A minibinder against beta-hydroxyacyl-ACP dehydratase

The starting design is a 69-residue minibinder that lays its third helix across beta-hydroxyacyl-ACP dehydratase from Phycisphaerae, while the loop after its first helix pairs with the target's backbone. Every verdict on binding comes from scoring a predicted interface, so structures and outcomes alike are computed, not measured.

Target: MAIEPILDINTINLSNVVMTEETVGKLNPQTGDMRQLNYVAWVSEDNQTGVGIKEVKDDEFWVAGHIPGRPIYPGVLMIESAAQMSSILYHGNAESNHFMGFTRCDKCSFRGQVVPGNILAVVSVIRKFQRRRFVCDTQGYVDGNFIFEAQITGMMM

Starting binder: GFFFFFFFFEDFDSDNPTKEALEAVEAEYEYYKKLYEKNPGSAAAAAFFRTSFILFDAFRRNYNKLYLS

Co-folded model of the target and the binder:
Amino acid sequence: MAIEPILDINTINLSNVVMTEETVGKLNPQTGDMRQLNYVAWVSEDNQTGVGIKEVKDDEFWVAGHIPGRPIYPGVLMIESAAQMSSILYHGNAESNHFMGFTRCDKCSFRGQVVPGNILAVVSVIRKFQRRRFVCDTQGYVDGNFIFEAQITGMMM
Amino acid sequence: GFFFFFFFFEDFDSDNPTKEALEAVEAEYEYYKKLYEKNPGSAAAAAFFRTSFILFDAFRRNYNKLYLS
């Protein structure tokens, strides 16, 4: 199945930091094991598209149990990382500090594995931005290879 | 379940879910549900329970649409 890339991930410097881990923590309320986005590497000039980075490590809570002897980053956490990047874009376009609640996903597809040591690049683009809700398309990459996609719907409170 | 296929293979597409894909995402949801029930004070467990349901629901909605409409 062919995908429609949101952008060419190979043009993005994934080591660049436009939003630090500290700033991500201020915008997203997630802490500890809930945090599934480390920093933001790039945001478009119109603030509609961005690339966030999840550094997948071998000491994370899921590693021992998913899957014993063969750690593979769970698909549920890939979706969580996508929701967290989408929340960052929302806050970059809104003047409020209201909590963004992740309420729905659609068009979810998983095509590759992510393992400890991998850098997961999460691309998100705003498709709809309304008074109390927004929709983002997201795609994840490791080493330039497509891993997953999902459409994220969130609500502002 | 056969979670190996859940994370790697083409059948994991919420728009055209197979019965096997639906069962796999449901098994993940049940896992995080139990994790939350064992530790209901954990914000992380609550969040992963919620996200696992959202993912399961995406597959279930389209499975029902394809086969129960």
């Amino acid at each position: 199945m062919a995908i429609e890339p949101i952008l060419d991930i190979n043009t993005i410097n994934l080591s660049n930091v436009v939003m630090t881990e500290e700033t991500v923590g201020k915008l997203n309320p997630q802490t500890g094991d809930m945090r599934q986005l480390n920093y933001v590497a790039w945001v478009s000039e119109d603030n509609q598209t961005g690339v966030g980075i999840k550094e997948v490590k071998d000491d994370e809570f899921w590693v021992a149990g998913h899957i014993p002897g063969r750690p593979i980053y769970p698909g549920v956490l890939m979706i969580e990382s996508a929701a967290q990047m989408s929340s960052i874009l929302y806050h970059g376009n809104a003047e409020s500090n209201h909590f963004m609640g992740f309420t729905r996903c659609d068009k979810c597809s998983f095509r590759g594995q992510v393992v400890p040591g991998n850098i997961l690049a999460v691309v998100s683009v705003i498709r709809k931005f309304q008074r109390r809700r927004f929709v983002c398309d997201t795609q994840g990459y490791v080493d330039g290879n497509f891993i997953f996609e999902a459409q994220i719907t969130g609500m502002m409170m | 379940g056969f979670f190996f296929f859940f994370f790697f293979f083409e059948d994991f597409d919420s728009d055209n879910p197979t019965k096997e894909a639906l069962e796999a995402v449901e098994a993940e949801y049940e896992y995080y549900k139990k994790l939350y029930e064992k530790n209901p004070g954990s914000a992380a467990a609550a969040a992963f329970f919620r996200t696992s349901f959202i993912l399961f629901d995406a597959f279930r909605r389209n499975y029902n649409k394809l086969y129960l409409s």

On binder helix 3, Phe48, Thr51 and Leu55 cover a largely nonpolar patch that includes target Val76, Leu77 and Ile79, which helix 2 also reaches. Binder Phe12 and Ser14 hydrogen-bond to target Phe110 and Cys108, respectively. Below, residues belong to the binder unless marked as the target's, and each round is compared with the working design, the best so far.

Round 1 makes p.Phe12Leu, p.Glu28Leu and p.Phe48Tyr, and scores below the start. Leu12 keeps the backbone bond to target Phe110 but loses the packing, and Leu28 leaves target Val76. Tyr48 gains that valine while giving up target Asp33, Met34 and Glu80. Any of these losses could matter.

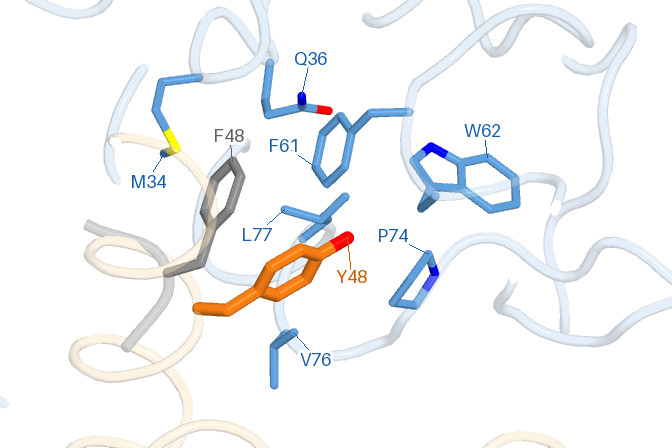
The replacement p.Phe48Tyr, old side chain gray and new orange, with target Met34, Phe61 and Leu77 in blue. These views use one predicted model apiece and draw its polar contacts as dashes; the description keeps to bonds found in a majority of the models.

Round 2, with p.Phe48Tyr, p.Ala58Met and p.Arg61His, scores far below the working design. No reliable pose emerges, so explanations rest on the old contacts. Methionine may crowd target Cys105, where alanine fits, and the shorter, mostly neutral histidine is unlikely to keep arginine's salt bridge to target Asp106.

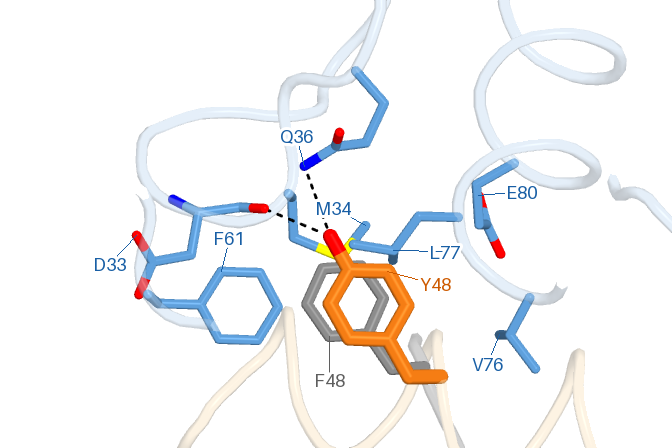
The site of p.Phe48Tyr, with target Asp33, Phe61 and Glu80.

In round 3, p.Ala44Met, p.Thr51Asn and p.Leu55Trp put the score far below that of the start. The complex cannot be modelled with confidence. Thr51 normally combines nonpolar packing with a hydrogen bond to target Glu80, a double role asparagine may fill poorly. The other replacements add bulk where helix 3 already meets the target.

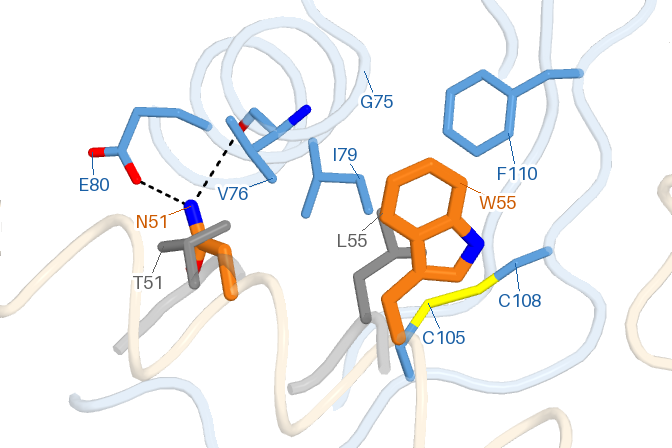
Target Val76, Ile79 and Glu80 around p.Leu55Trp and p.Thr51Asn.

Round 4 pairs p.Arg50Lys with p.Leu55Gln and also scores far below. The placement is uncertain. Arg50 only grazes the target, whereas Leu55 nestles among target Val76, Ile79, Cys108 and Phe110, so a polar amide in that greasy hollow is the likelier problem.

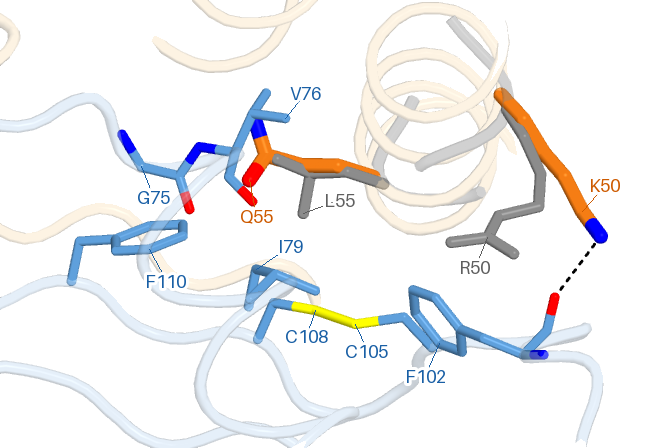
A view of p.Leu55Gln and p.Arg50Lys with target Ile79, Phe102 and Phe110.

With p.Leu55Met and p.Ala58Phe, round 5 falls far below the working design. Both replacements are nonpolar, yet no dependable pose results. Shape may matter: methionine lacks leucine's branching, and a ring may not fit against target Cys105.

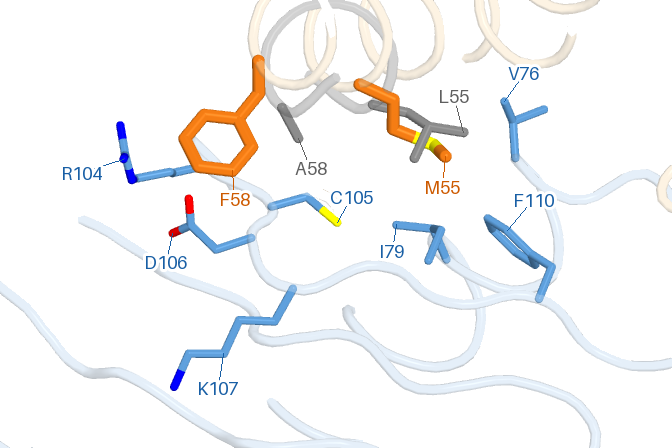
Target Val76, Cys105 and Phe110 beside p.Leu55Met and p.Ala58Phe.

Round 6 introduces p.Ile54Met and p.Phe59Glu, scoring far below the start. The binding geometry is unresolved. Methionine may disturb isoleucine's fit along the target strand from Phe102 to Cys105, while glutamate puts a charge where a ring brushed target Cys108.

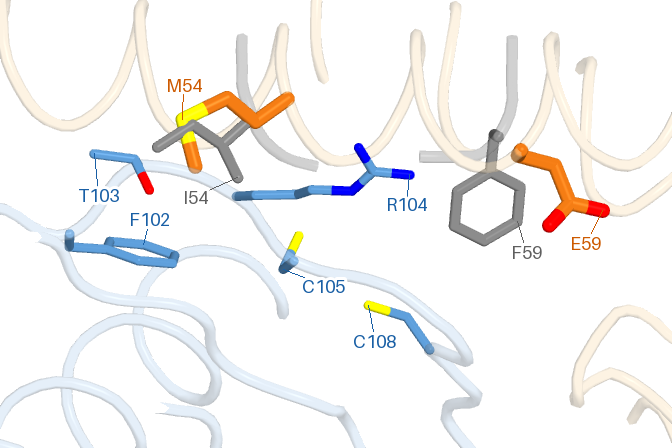
The sites of p.Ile54Met and p.Phe59Glu, with target Phe102, Cys105 and Cys108.

Round 7 combines p.Ala44Gly, p.Arg50Tyr and p.Leu55Ala, and again scores far below. Without a trustworthy pose, one can only suspect that alanine underfills leucine's hollow and that glycine loosens helix 3 beside target Asp33 and Met34.

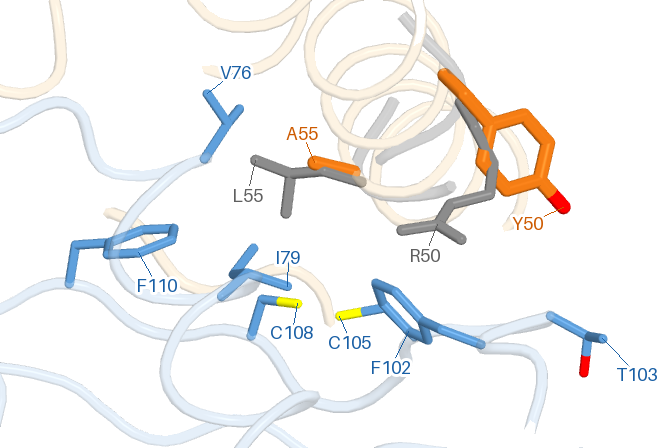
Target Val76, Ile79 and Phe102 near p.Leu55Ala and p.Arg50Tyr.

The replacements p.Phe9Glu, p.Phe59Leu and p.Arg61Ser leave round 8 far below the working design. Its pose too is doubtful. Both phenylalanines had only marginal target contact, but Arg61 bonded to target Asp106 and the backbone of target Cys105, probably beyond serine's reach.

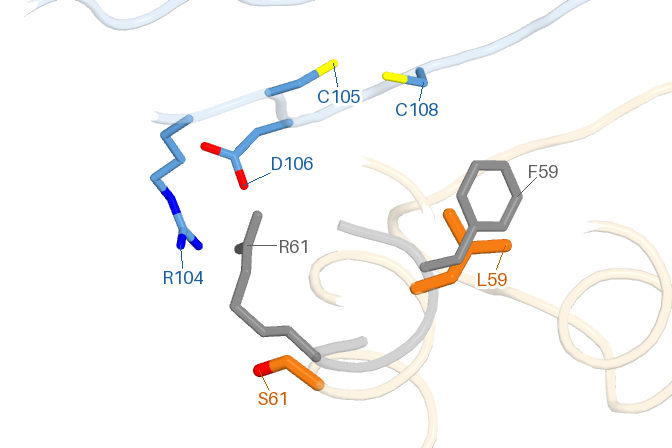
A view of p.Arg61Ser and p.Phe59Leu with target Arg104, Asp106 and Cys108.

Round 9 tries p.Phe9Ala, p.Phe12Tyr and p.Glu28Gln, and scores about level with the start. Tyr12 preserves both the backbone bond and the packing with target Phe110, Gln28 still meets target Val76, and position 9 stays peripheral. The starting sequence remains the working design.

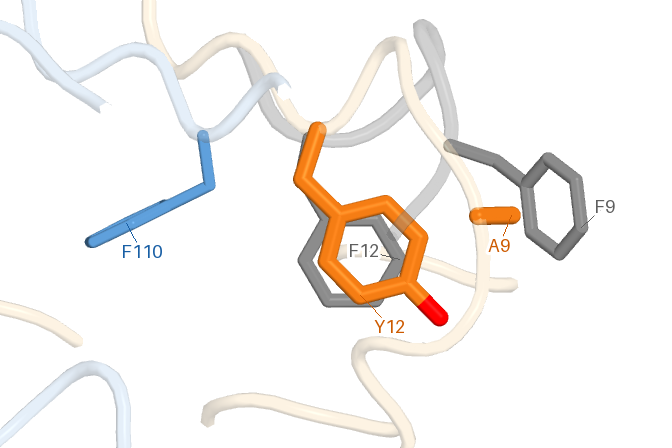
Target Phe110 with p.Phe12Tyr and p.Phe9Ala.

Round 10 makes p.Phe8Asn and p.Tyr32Phe, and scores above the working design. On helix 1, Asn8 gives up contact with target Gly112 and Gln113. On helix 2, where tyrosine reached only target Val76, Phe32 also meets target Phe61, Pro74 and Leu77. Shedding the hydroxyl plausibly lets the ring settle into this nonpolar patch, although neither replacement is tested alone. Arg50 also gains a hydrogen bond to the backbone of target Phe102. Both replacements are carried forward.

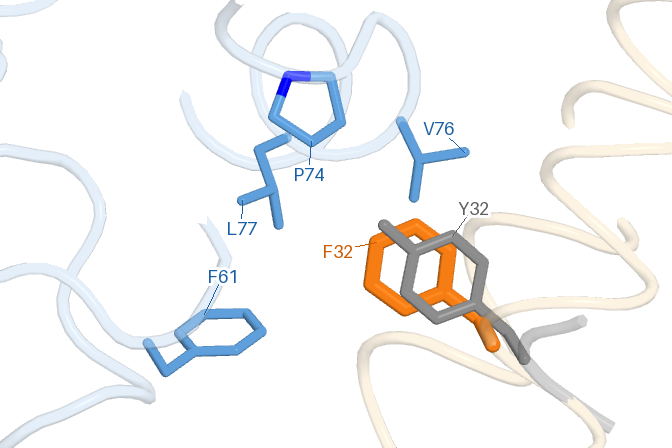
Target Phe61, Pro74, Val76 and Leu77 around p.Tyr32Phe.

In round 11, p.Phe5Asn, p.Phe7Leu and p.Ser14Pro score far below the new working design. Asn5 makes no lasting contact and Leu7 picks up target Gln113, but Pro14 loses serine's hydrogen bonds to the backbone of target Lys107 and Cys108. Proline has neither a backbone NH nor a hydroxyl, which probably undoes this part of the loop pairing.

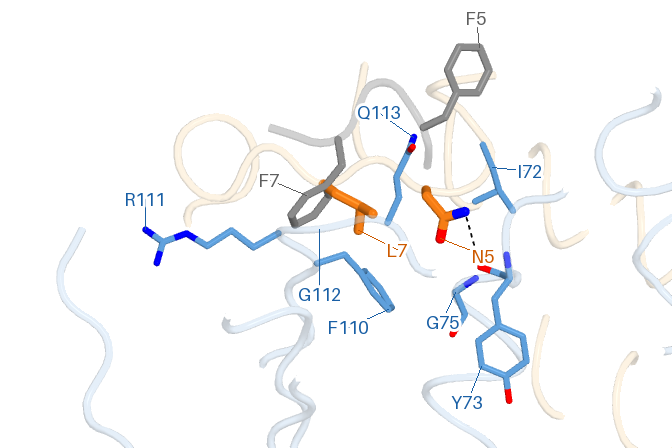
The sites of p.Phe5Asn and p.Phe7Leu near target Ile72 and Gln113, with the old binder laid onto the new pose.

Round 12, carrying p.Phe48Trp and p.Ile54Met, lands far below the working design. Trp48 retains most of phenylalanine's partners but misses target Gln36, which Phe48 now reaches. Met54 keeps target Phe102 and Thr103 while losing target Arg104 and Cys105. Poorer coverage of the strand may contribute, though these modest changes hardly explain so large a drop.

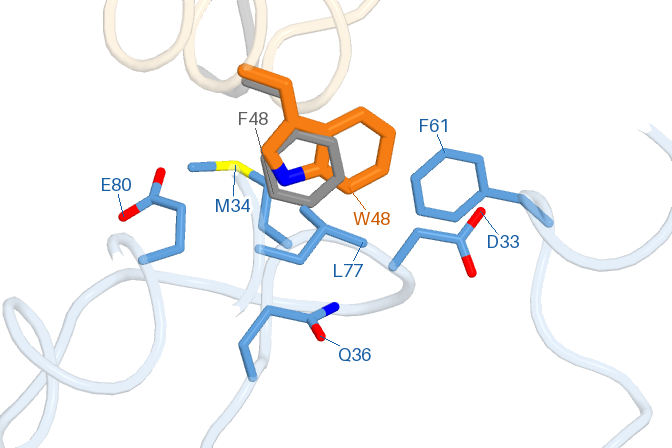
A view of p.Phe48Trp among target Met34, Gln36, Phe61 and Leu77.

Round 13 brings p.Glu10Pro, p.Asp11Glu and p.Tyr31Phe, and the result scores above the working design. None of the old residues held a steady contact. Now Phe31, on helix 2, lies against target Trp62, Gly65 and His66, and the backbone of Pro10 accepts a hydrogen bond from target Arg111, while Glu11 stays free. A more easily buried ring and a stiffer loop may both help. All three replacements are kept.

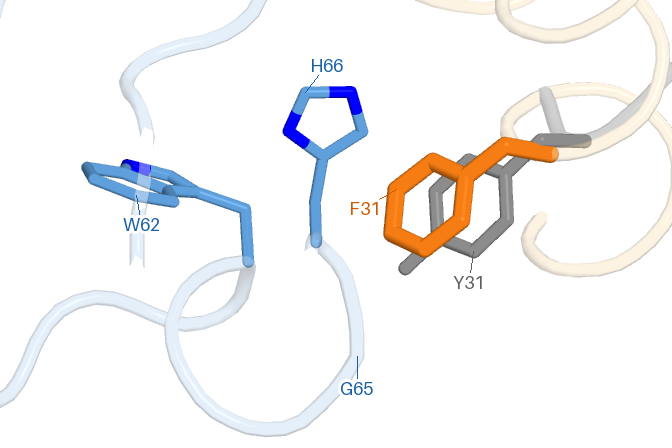
Target Trp62, Gly65 and His66 beside p.Tyr31Phe.

With p.Glu28Gln and p.Phe32Ile, round 14 scores far below this updated design. Glu28 by now hydrogen-bonds to target His66 and the backbone of target Gly75 and Val76, whereas glutamine merely rests against the valine. Ile32 scarcely reaches the ring's former patch, and Phe31 loses its packing too. Glutamine may have been tolerated in round 9 because the carboxylate's bonds had not yet formed, but isoleucine could equally account for this drop.

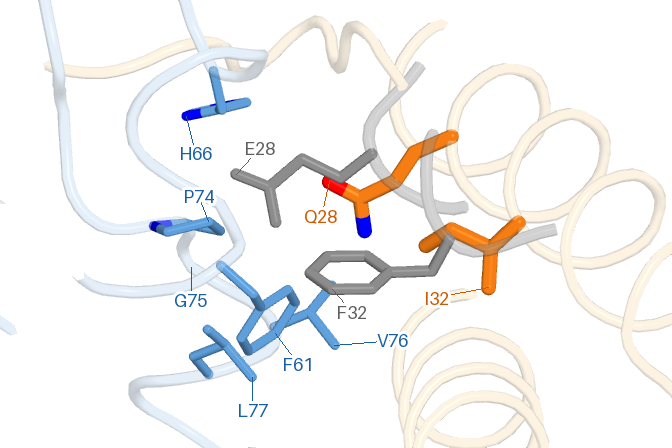
The sites of p.Glu28Gln and p.Phe32Ile, with target His66, Pro74 and Val76.

Round 15 applies p.Phe32Tyr, p.Ala43Lys and p.Arg50Phe, and comes out far below the working design. Tyr32 again meets only target Val76, and Glu28 loses its bonds to target His66 and Val76, which suggests that the hydroxyl unsettles this region. Phe50 also forfeits arginine's bond to target Phe102, while position 43 remains at the fringe.

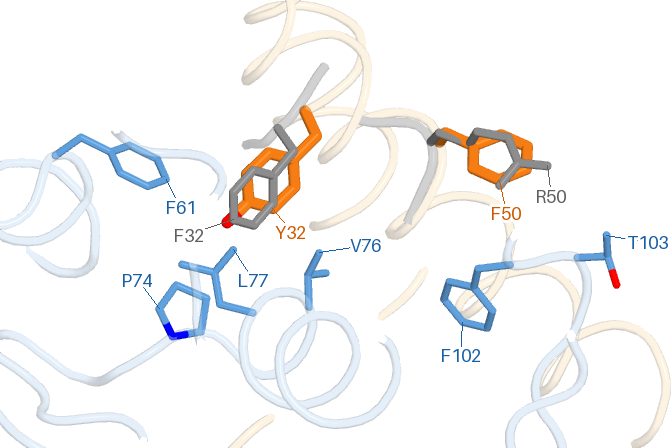
Target Phe61, Val76 and Phe102 near p.Phe32Tyr and p.Arg50Phe.

In round 16, p.Phe7Leu, p.Ser14Thr and p.Phe31Leu score far below the working design. Leu7 lets go of target Gln113, and Thr14 keeps the bonds to target Cys108 but loses the one to target Lys107. Leu31 reaches only target His66, whose bond to Glu28 disappears. Several small losses may be adding up.

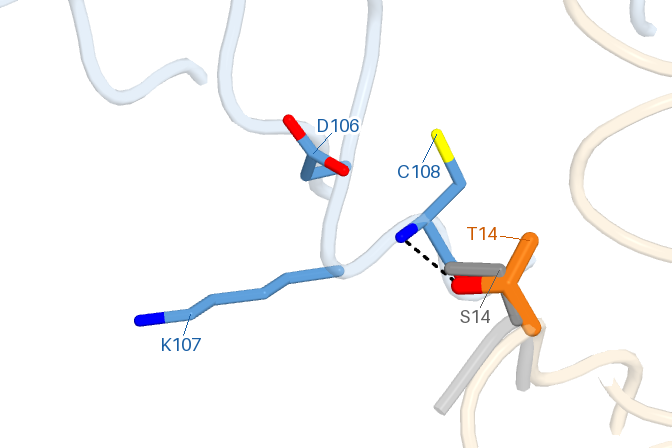
A view of p.Ser14Thr with target Asp106, Lys107 and Cys108.

The best design overall is that of round 13, which scores far above the start and has a confidently predicted interface. It carries p.Phe8Asn, p.Glu10Pro, p.Asp11Glu, p.Tyr31Phe and p.Tyr32Phe.

Final binder: GFFFFFFNFPEFDSDNPTKEALEAVEAEYEFFKKLYEKNPGSAAAAAFFRTSFILFDAFRRNYNKLYLS

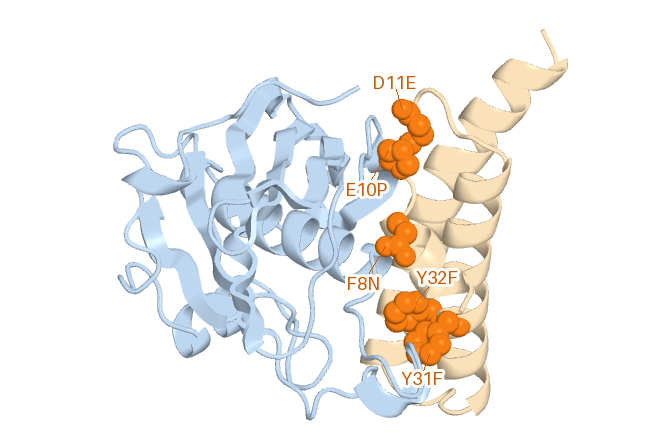
The final complex, target pale blue and binder pale orange, with side chains that differ from the start as orange spheres.

Against this target, the predictions favor a closely fitted helix 3: Phe48 and Leu55 on the nonpolar patch, Thr51 bonding to target Glu80, branched Ile54 along the strand, small residues at 44 and 58, and arginines at 50 and 61 for polar contacts. On helix 2 they favor phenylalanine at 31 and 32, beside a glutamate at 28 that accepts hydrogen bonds. In the loop they favor an aromatic residue at 12 and serine at 14 paired with the target's backbone, with proline accommodated at 10.

Because replacements always come in groups, the warnings are inferences. The predictions argue against changing the size or polarity of Leu55, enlarging the residues at 48 or 58, placing methionine at 54 or proline at 14, shortening Arg61, and exchanging the rings at 31 and 32 for tyrosine or aliphatic side chains.